Nanobody variants against a VRR-NUC domain-containing protein

The target was a VRR-NUC domain-containing protein from unclassified Caudoviricetes, taken as this sequence: MASGKEGKIQKECLEAGKKHPEVAWLDRSNSGKVRVRGGFLQLHEIGTPDLIGYTIDARVILIEIKDEDKYAKKNHSMSNEQIERLLDGKKRGAIAGCVCSVEQMYRVFNGEHVGLDDLTL

The starting nanobody, numbered sequentially along its chain, was: QVQLQESGGGLVQPGSSLRLSCAASGFGFEYYNMHWVRQAPGKGPEWVSSISLDGSTTNYATSVKGRFSISRDNPSKTLYLQMNSLRPEDSAVYYCARLALGDTSGGSTNFSYRGQGTQVTVSS

The predicted pose of the binder on its target:
């Protein structure tokens, strides 16, 4: 479950990202489960980043959001699936990172390697 | 529309100083890392320096480290390069530049967004 702090950071990042003139589309992936008749529907693959989108030049945007407490922990509290998705995306040319602030997200937008260093799998 | 306009170049003697300016318009200057690139006659482009969007991190090519200083003023949308102890090998057209979103300089000299440049000539 995302904390109230994490949900606030996610909202702030989404709103700030949408204001960026070269971001063509950005939205929440809503990667959890929802209750449906007969059980749960998984909305996305496990490891899908919290924010997904693309630039006006069709560069993919993949942003994982953590609150400050989670970000301070080993691997920024990312699952192996989250790490694998971000690293694979970055390798393929996506704008990808794990962040706990709007400032960090803007660093990712500038091509910086944020939240993807020194990971222990 | 992205516009970058460099100024402050000139003809100077070795050991002189110059300060280059770059006026930016048509984009959210404060959202981008900014760069200086130079090109001497008969040579390929050479990356000179970079500065992060908030000015907190700067990087320099080995050939200019200790002599050049990059800075920015986000309210005025202006990028600067202070060049001290100029040498004849610093003679070039200097461009301020911005990368496309998600790109990093990484020693690259293929900047899609650059100005017309300003000529710096250092000769005795």
């Amino acid at each position: 479950m995302a904390s109230g702090k994490e949900g606030k950071i996610q909202k702030e990042c989404l709103e700030a990202g949408k204001k960026h003139p070269e971001v063509a589309w950005l939205d929440r992936s809503n990667s959890g489960k929802v209750r449906v008749r007969g059980g749960f529907l998984q909305l996305h693959e496990i490891g899908t980043p919290d924010l997904i989108g693309y630039t006006i030049d069709a560069r993919v945007i993949l942003i994982e959001i953590k609150d400050e407490d989670k970000y301070a922990k080993k691997n920024h509290s990312m699952s192996n699936e989250q790490i694998e998705r971000l690293l694979d995306g970055k390798k393929r040319g996506a704008i990808a990172g794990c962040v706990c602030s709007v400032e960090q997200m803007y660093r990712v937008f500038n091509g910086e390697h944020v939240g993807l260093d020194d990971l222990t799998l | 529309q992205v516009q970058l306009q460099e100024s402050g170049g000139g003809l100077v003697q070795p050991g002189s100083s110059l300060r280059l300016s770059c006026a930016a318009s048509g984009f959210g200057f404060e959202y981008y890392n900014m760069h200086w690139v130079r090109q001497a006659p008969g040579k390929g482009p050479e990356w000179v320096s970079s500065i992060s969007l908030d000015g907190s991190t700067t990087n320099y090519a080995t050939s200019v480290k200790g002599r050049f200083s990059i800075s920015r003023d986000n309210p005025s949308k202006t990028l600067y390069l202070q060049m001290n102890s100029l040498r004849p090998e610093d003679s070039a057209v200097y461009y301020c530049a911005r990368l496309a979103l998600g790109d990093t300089s990484g020693g690259s000299t293929n900047f899609s967004y650059r100005g017309q440049g300003t000529q710096v000539t250092v000769s005795s």

All structures here were computed rather than measured, and each change in binding reflects how a structure prediction model judged that variant's interface.

The first step was G102Q, in the nanobody's CDR3 loop. The glycine made a backbone hydrogen bond to the target's R59 and was also bonded to the target's F109, backbone to backbone. With glutamine there, the nanobody was expected to be a much weaker binder, so the starting design remained the baseline. The variant could not be placed on the target with confidence. Where two backbones come this close, there is probably little room for a side chain.

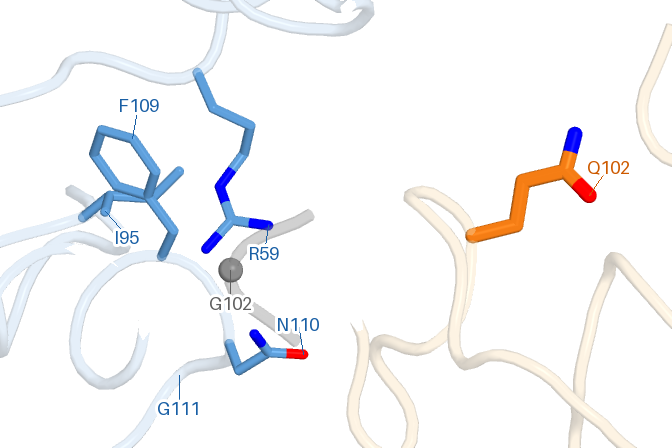
G102Q overlaid on the baseline pose, with the old residue in gray, the new one in orange, and the target's R59, I95, F109, N110 and G111 in blue. Throughout, dashed lines are the polar contacts of just the one model drawn; the text goes by what most predictions agree on, which may be fewer bonds.

One position along came D103S. The nanobody's aspartate formed a salt bridge with R59 of the target. This variant was expected to be a weaker binder than the baseline and was set aside. Its position on the target was too uncertain for contacts to be read. Serine can form hydrogen bonds but carries no charge, so the likely cost was the lost attraction to the arginine.

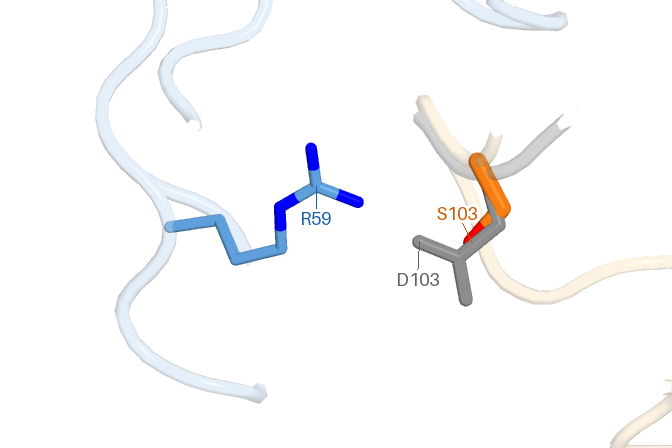
D103S beside the target's R59.

The next step, R98Y, concerned a charge pair running the other way, in which the CDR3 arginine formed a salt bridge with the target's E22. A much weaker binder was expected, and the arginine stayed. No reliable arrangement of the complex emerged. Tyrosine is large and has a polar tip, but a neutral ring was presumably a poor substitute for a flexible, positively charged side chain facing a glutamate.

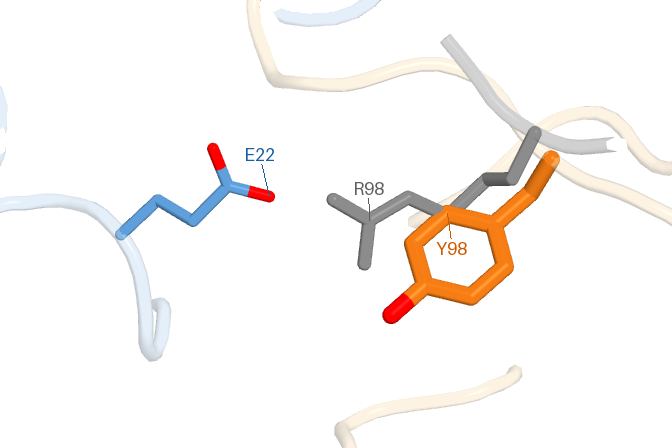
R98Y with the target's E22.

In CDR1, N33S shortened an asparagine that lay against the target's N110, made a backbone hydrogen bond to it, and also hydrogen-bonded to the target's E112. The serine variant was expected to bind much more weakly and was dropped. The prediction did not settle on a binding mode. Serine may have been too short to reproduce the packing and polar contacts of the asparagine's amide.

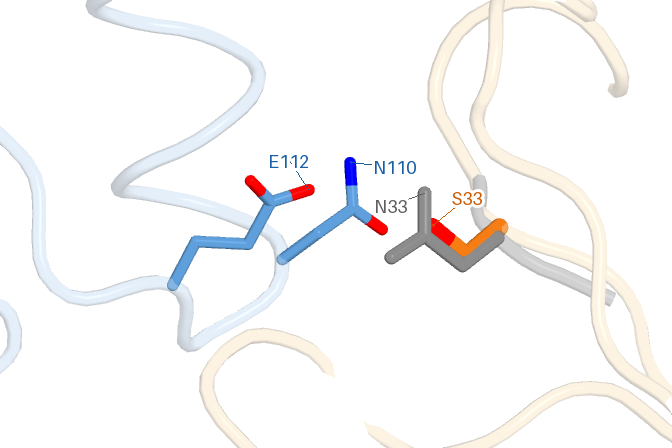
N33S near target residues N110 and E112.

Back in CDR3, R98H put histidine in place of the arginine that paired with the target's E22. The result was expected to be a much weaker binder, leaving the baseline unchanged. There was no trustworthy model of where the histidine sat. It is shorter than arginine and mostly uncharged at neutral pH, so, like tyrosine, it probably could not sustain the salt bridge.

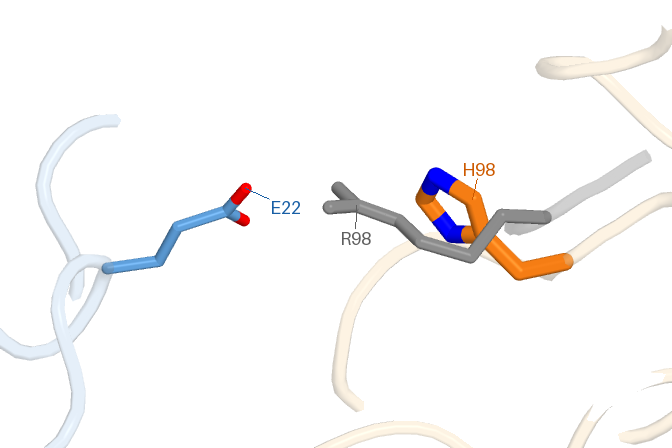
R98H alongside E22 of the target.

The following step was L53F, in CDR2, where the leucine rested against the target's Y106, a helix residue. This nanobody was expected to be a much stronger binder, and it became the baseline. The phenylalanine rested on the same tyrosine, and a broad, flat ring plausibly fitted that aromatic surface better than branched leucine had. Elsewhere, the nanobody's N33 lost its hydrogen bond to the target's E112. That bond was apparently dispensable in this variant, which hints that the trouble with N33S lay more in the contact with the target's N110.

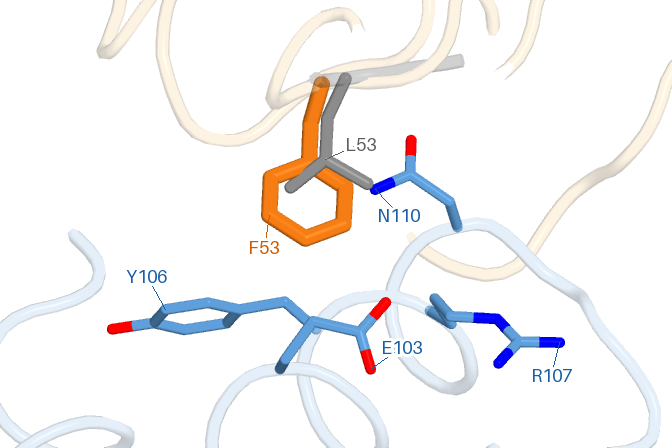
L53F among the target's E103, Y106, R107 and N110.

With F53 in place, Y31H changed a CDR1 tyrosine that lay against the target's H20, P21 and Y106 and made a backbone hydrogen bond to its N110. The expectation was a much weaker binder, and tyrosine was retained. Histidine kept the Y106 contact and the backbone bond but no longer packed against H20 or P21. New hydrogen bonds appeared from the nanobody's Y32 to the target's H20 and from its L101 backbone to the target's E22, evidently without compensating. The smaller ring probably could not span the target's loop and helix together.

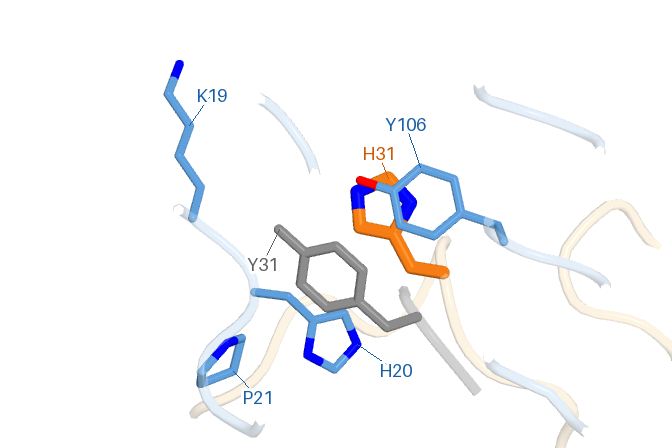
Y31H with target residues K19, H20, P21 and Y106.

At the same position, Y31S removed the ring that touched the target's H20, P21 and Y106 altogether. This too was expected to be a much weaker binder than the baseline, and it was discarded. Its placement on the target was unreliable. Serine has a hydroxyl, as tyrosine does, but offers almost none of the ring's surface, which fits the idea that this position needed breadth and reach.

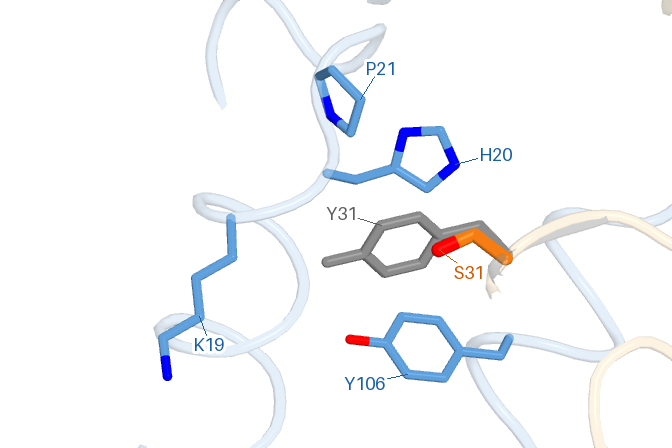
Y31S superimposed on the baseline pose, with the target's K19, H20, P21 and Y106.

Then came D54Q, in CDR2. The aspartate sat close to the target's E103, one negative charge near another. The variant was expected to be about as strong a binder as the baseline, and the mutation was not carried forward. Glutamine removed the like-charge pairing and formed a hydrogen bond to that glutamate. This looks favorable on paper, so the contacts do not explain the lack of a gain. Perhaps water already screened much of the repulsion.

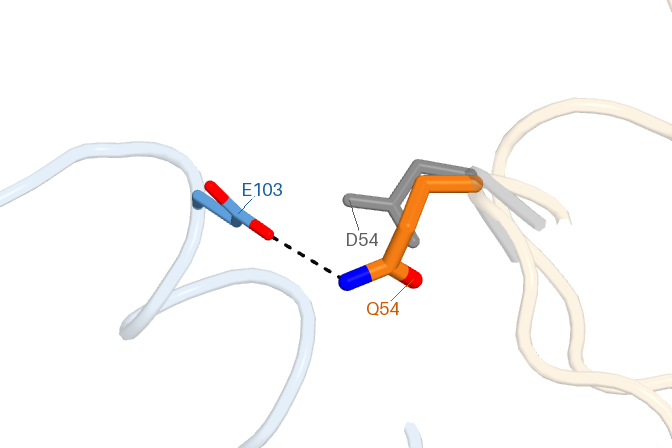
D54Q next to the target's E103.

The next mutation was L101Y, in CDR3. The leucine nestled among the target's H20, E22, T55, I95 and F109, while its backbone hydrogen-bonded to the target's R59. Tyrosine was expected to make the nanobody a much weaker binder, so leucine remained. The complex could not be modelled with any certainty. A site enclosed by loop, strand and helix residues probably had no space for a long, rigid ring with a hydroxyl at its end.

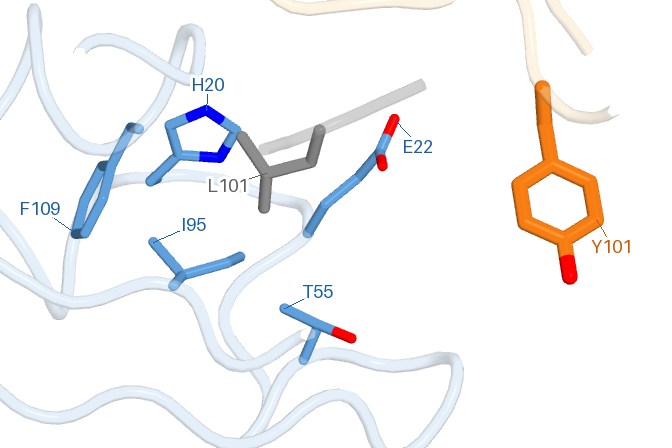
L101Y laid over the baseline pose, amid the target's H20, E22, T55, I95 and F109.

L101I exchanged that same leucine, with its contacts to the target's H20, E22, T55, I95 and F109, for its isomer. A binder of similar strength was expected, and the baseline kept leucine. Isoleucine touched the same residues and preserved the backbone bond to the target's R59. The site seemed to tolerate different branching as long as the side chain stayed hydrophobic and about the same size.

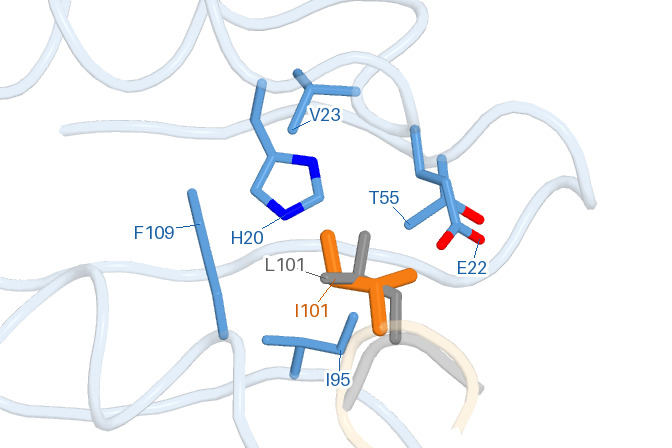
L101I surrounded by target residues H20, E22, V23, T55, I95 and F109.

Returning to CDR1, Y32Q replaced a tyrosine that leaned on the target's H20 and hydrogen-bonded to its E22. The variant was expected to be a stronger binder, and Q32 joined F53 in the baseline. Yet the glutamine only grazed the target's E22 and N110, so its own contacts do not account for the improvement. One possibility is that removing a bulky ring let neighboring residues settle more comfortably against the target.

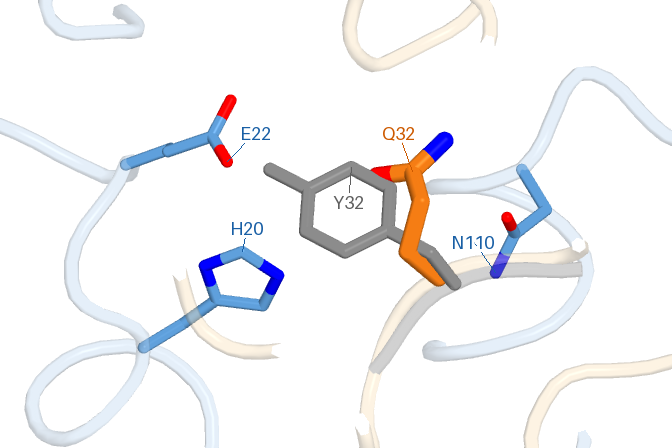
Y32Q with the target's H20, E22 and N110.

On this new baseline, D103V put a hydrophobic side chain where the CDR3 aspartate had paired with the target's R59. It was expected to be a much weaker binder and was not kept. Valine made only glancing contact with the target's R59, N110 and G111. The effect also spread along the loop, as the nanobody's L101 lost its packing against the target's E22 and G102 lost its backbone bond to R59. As with serine, the missing charge was a likely cause, and valine's branching near the backbone may also have shifted the loop.

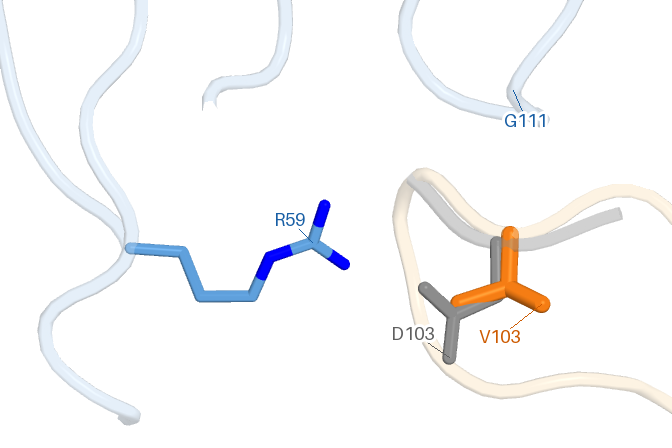
D103V near R59 and G111 of the target.

R98H was then tried again, now alongside F53 and Q32, once more replacing the arginine that bridged to the target's E22. Here as well, a much weaker binder was expected, and the baseline stood. The prediction gave no dependable bound structure. The changes in CDR1 and CDR2 had apparently not made this salt bridge expendable.

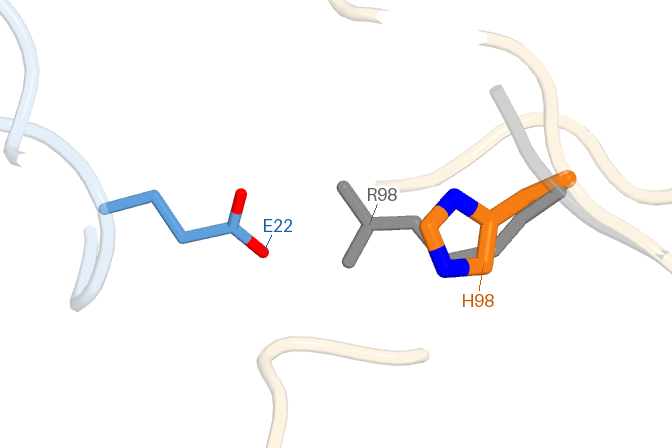
R98H overlaid on the baseline pose, beside the target's E22.

With Y31I, an aliphatic side chain replaced the CDR1 tyrosine that spanned the target's H20, P21 and Y106. The nanobody was expected to bind much more weakly, and the mutation was dropped. Isoleucine still touched H20 and Y106 and kept the backbone bond to the target's N110, but it lost P21, as histidine had. Hydrophobicity alone seemed insufficient. Taken together, histidine, serine and isoleucine suggested that the length and flat face of tyrosine mattered here.

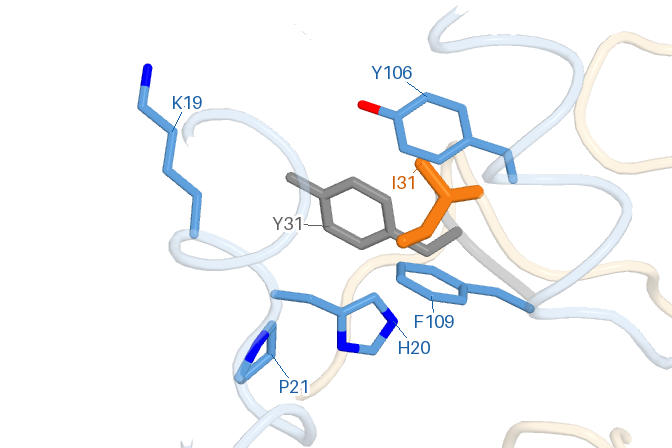
Y31I among the target's K19, H20, P21, Y106 and F109.

L101Y was also repeated on the baseline carrying Q32, at the leucine seated among the target's H20, E22, T55, I95 and F109. Again the variant was expected to be a much weaker binder, and leucine stayed. As before, the nanobody found no convincing position on the target. Since isoleucine had been tolerated, tyrosine's extra bulk, and perhaps its polar tip, remained the likeliest explanation.

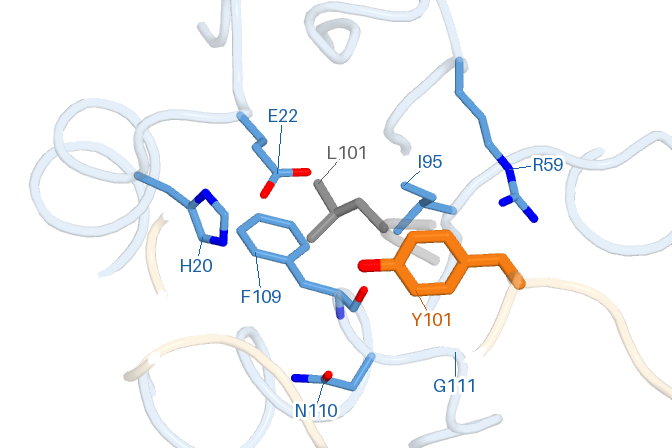
L101Y superimposed on the baseline pose, with target residues H20, E22, R59, I95, F109, N110 and G111.

D103E lengthened, by one methylene group, the nanobody's acidic side chain that paired with the target's R59. This variant was expected to be a comparable binder, and the baseline kept aspartate. The new glutamate maintained the salt bridge, although the nanobody's G102 lost its backbone bond to R59. Set beside serine and valine, this suggested that negative charge mattered more at this position than exact length.

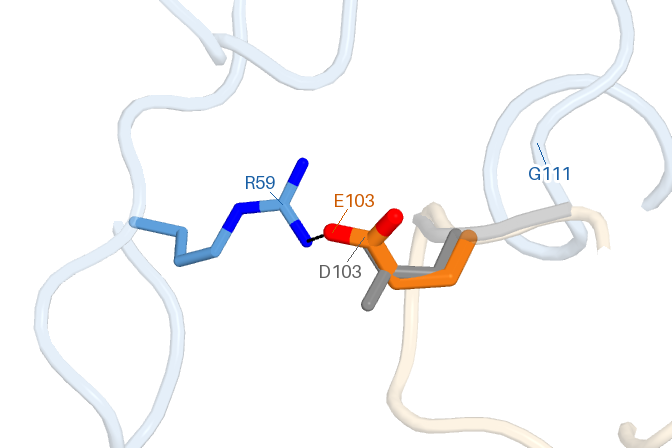
D103E with the target's R59 and G111.

The best design of the series carried L53F and Y32Q. It was expected to be a much stronger binder than the starting nanobody, and its interface was predicted with moderate confidence. Its sequence was: QVQLQESGGGLVQPGSSLRLSCAASGFGFEYQNMHWVRQAPGKGPEWVSSISFDGSTTNYATSVKGRFSISRDNPSKTLYLQMNSLRPEDSAVYYCARLALGDTSGGSTNFSYRGQGTQVTVSS

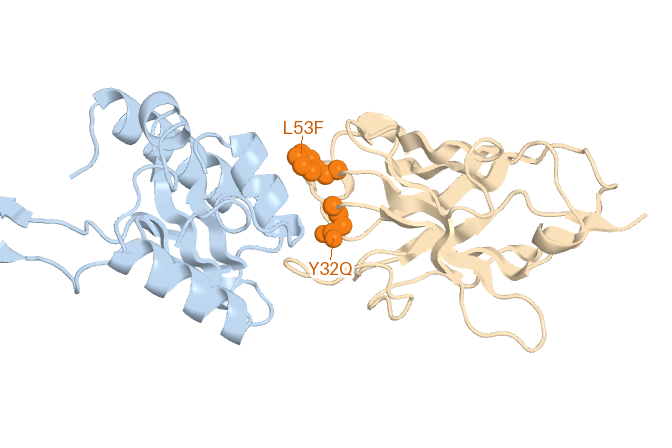
The whole final complex, with the target in pale blue, the nanobody in pale orange, and the side chains from Y32Q and L53F as orange spheres.

So what did this target want from a binder? In CDR3, the predictions favored a compact hydrophobic residue flanked by opposite charges. Leucine or isoleucine at 101 filled the site lined by the target's H20, E22, T55, I95 and F109. Arginine at 98 met the target's E22, and aspartate or glutamate at 103 met its R59. Glycine at 102 appeared to let the two backbones approach closely enough to bond.

In the other loops, they favored aromatic rings around the target's Y106. Tyrosine at the nanobody's position 31 reached across to the target's H20 and P21, and phenylalanine at 53 also lay against the target's R107 in the final model. Asparagine was preferred over serine at 33, beside the target's N110. Glutamine was preferred over tyrosine at 32 despite making little contact, while position 54 accepted aspartate or glutamine about equally.

The predictions argued against removing the charge at 98 or 103, putting a bulky ring at 101, giving 102 a long side chain, or shrinking the residue at 31. They also gave reason for caution about judging a mutation by its hydrogen bonds, since D54Q gained such a bond with no expected benefit, while both retained mutations came with the loss of one.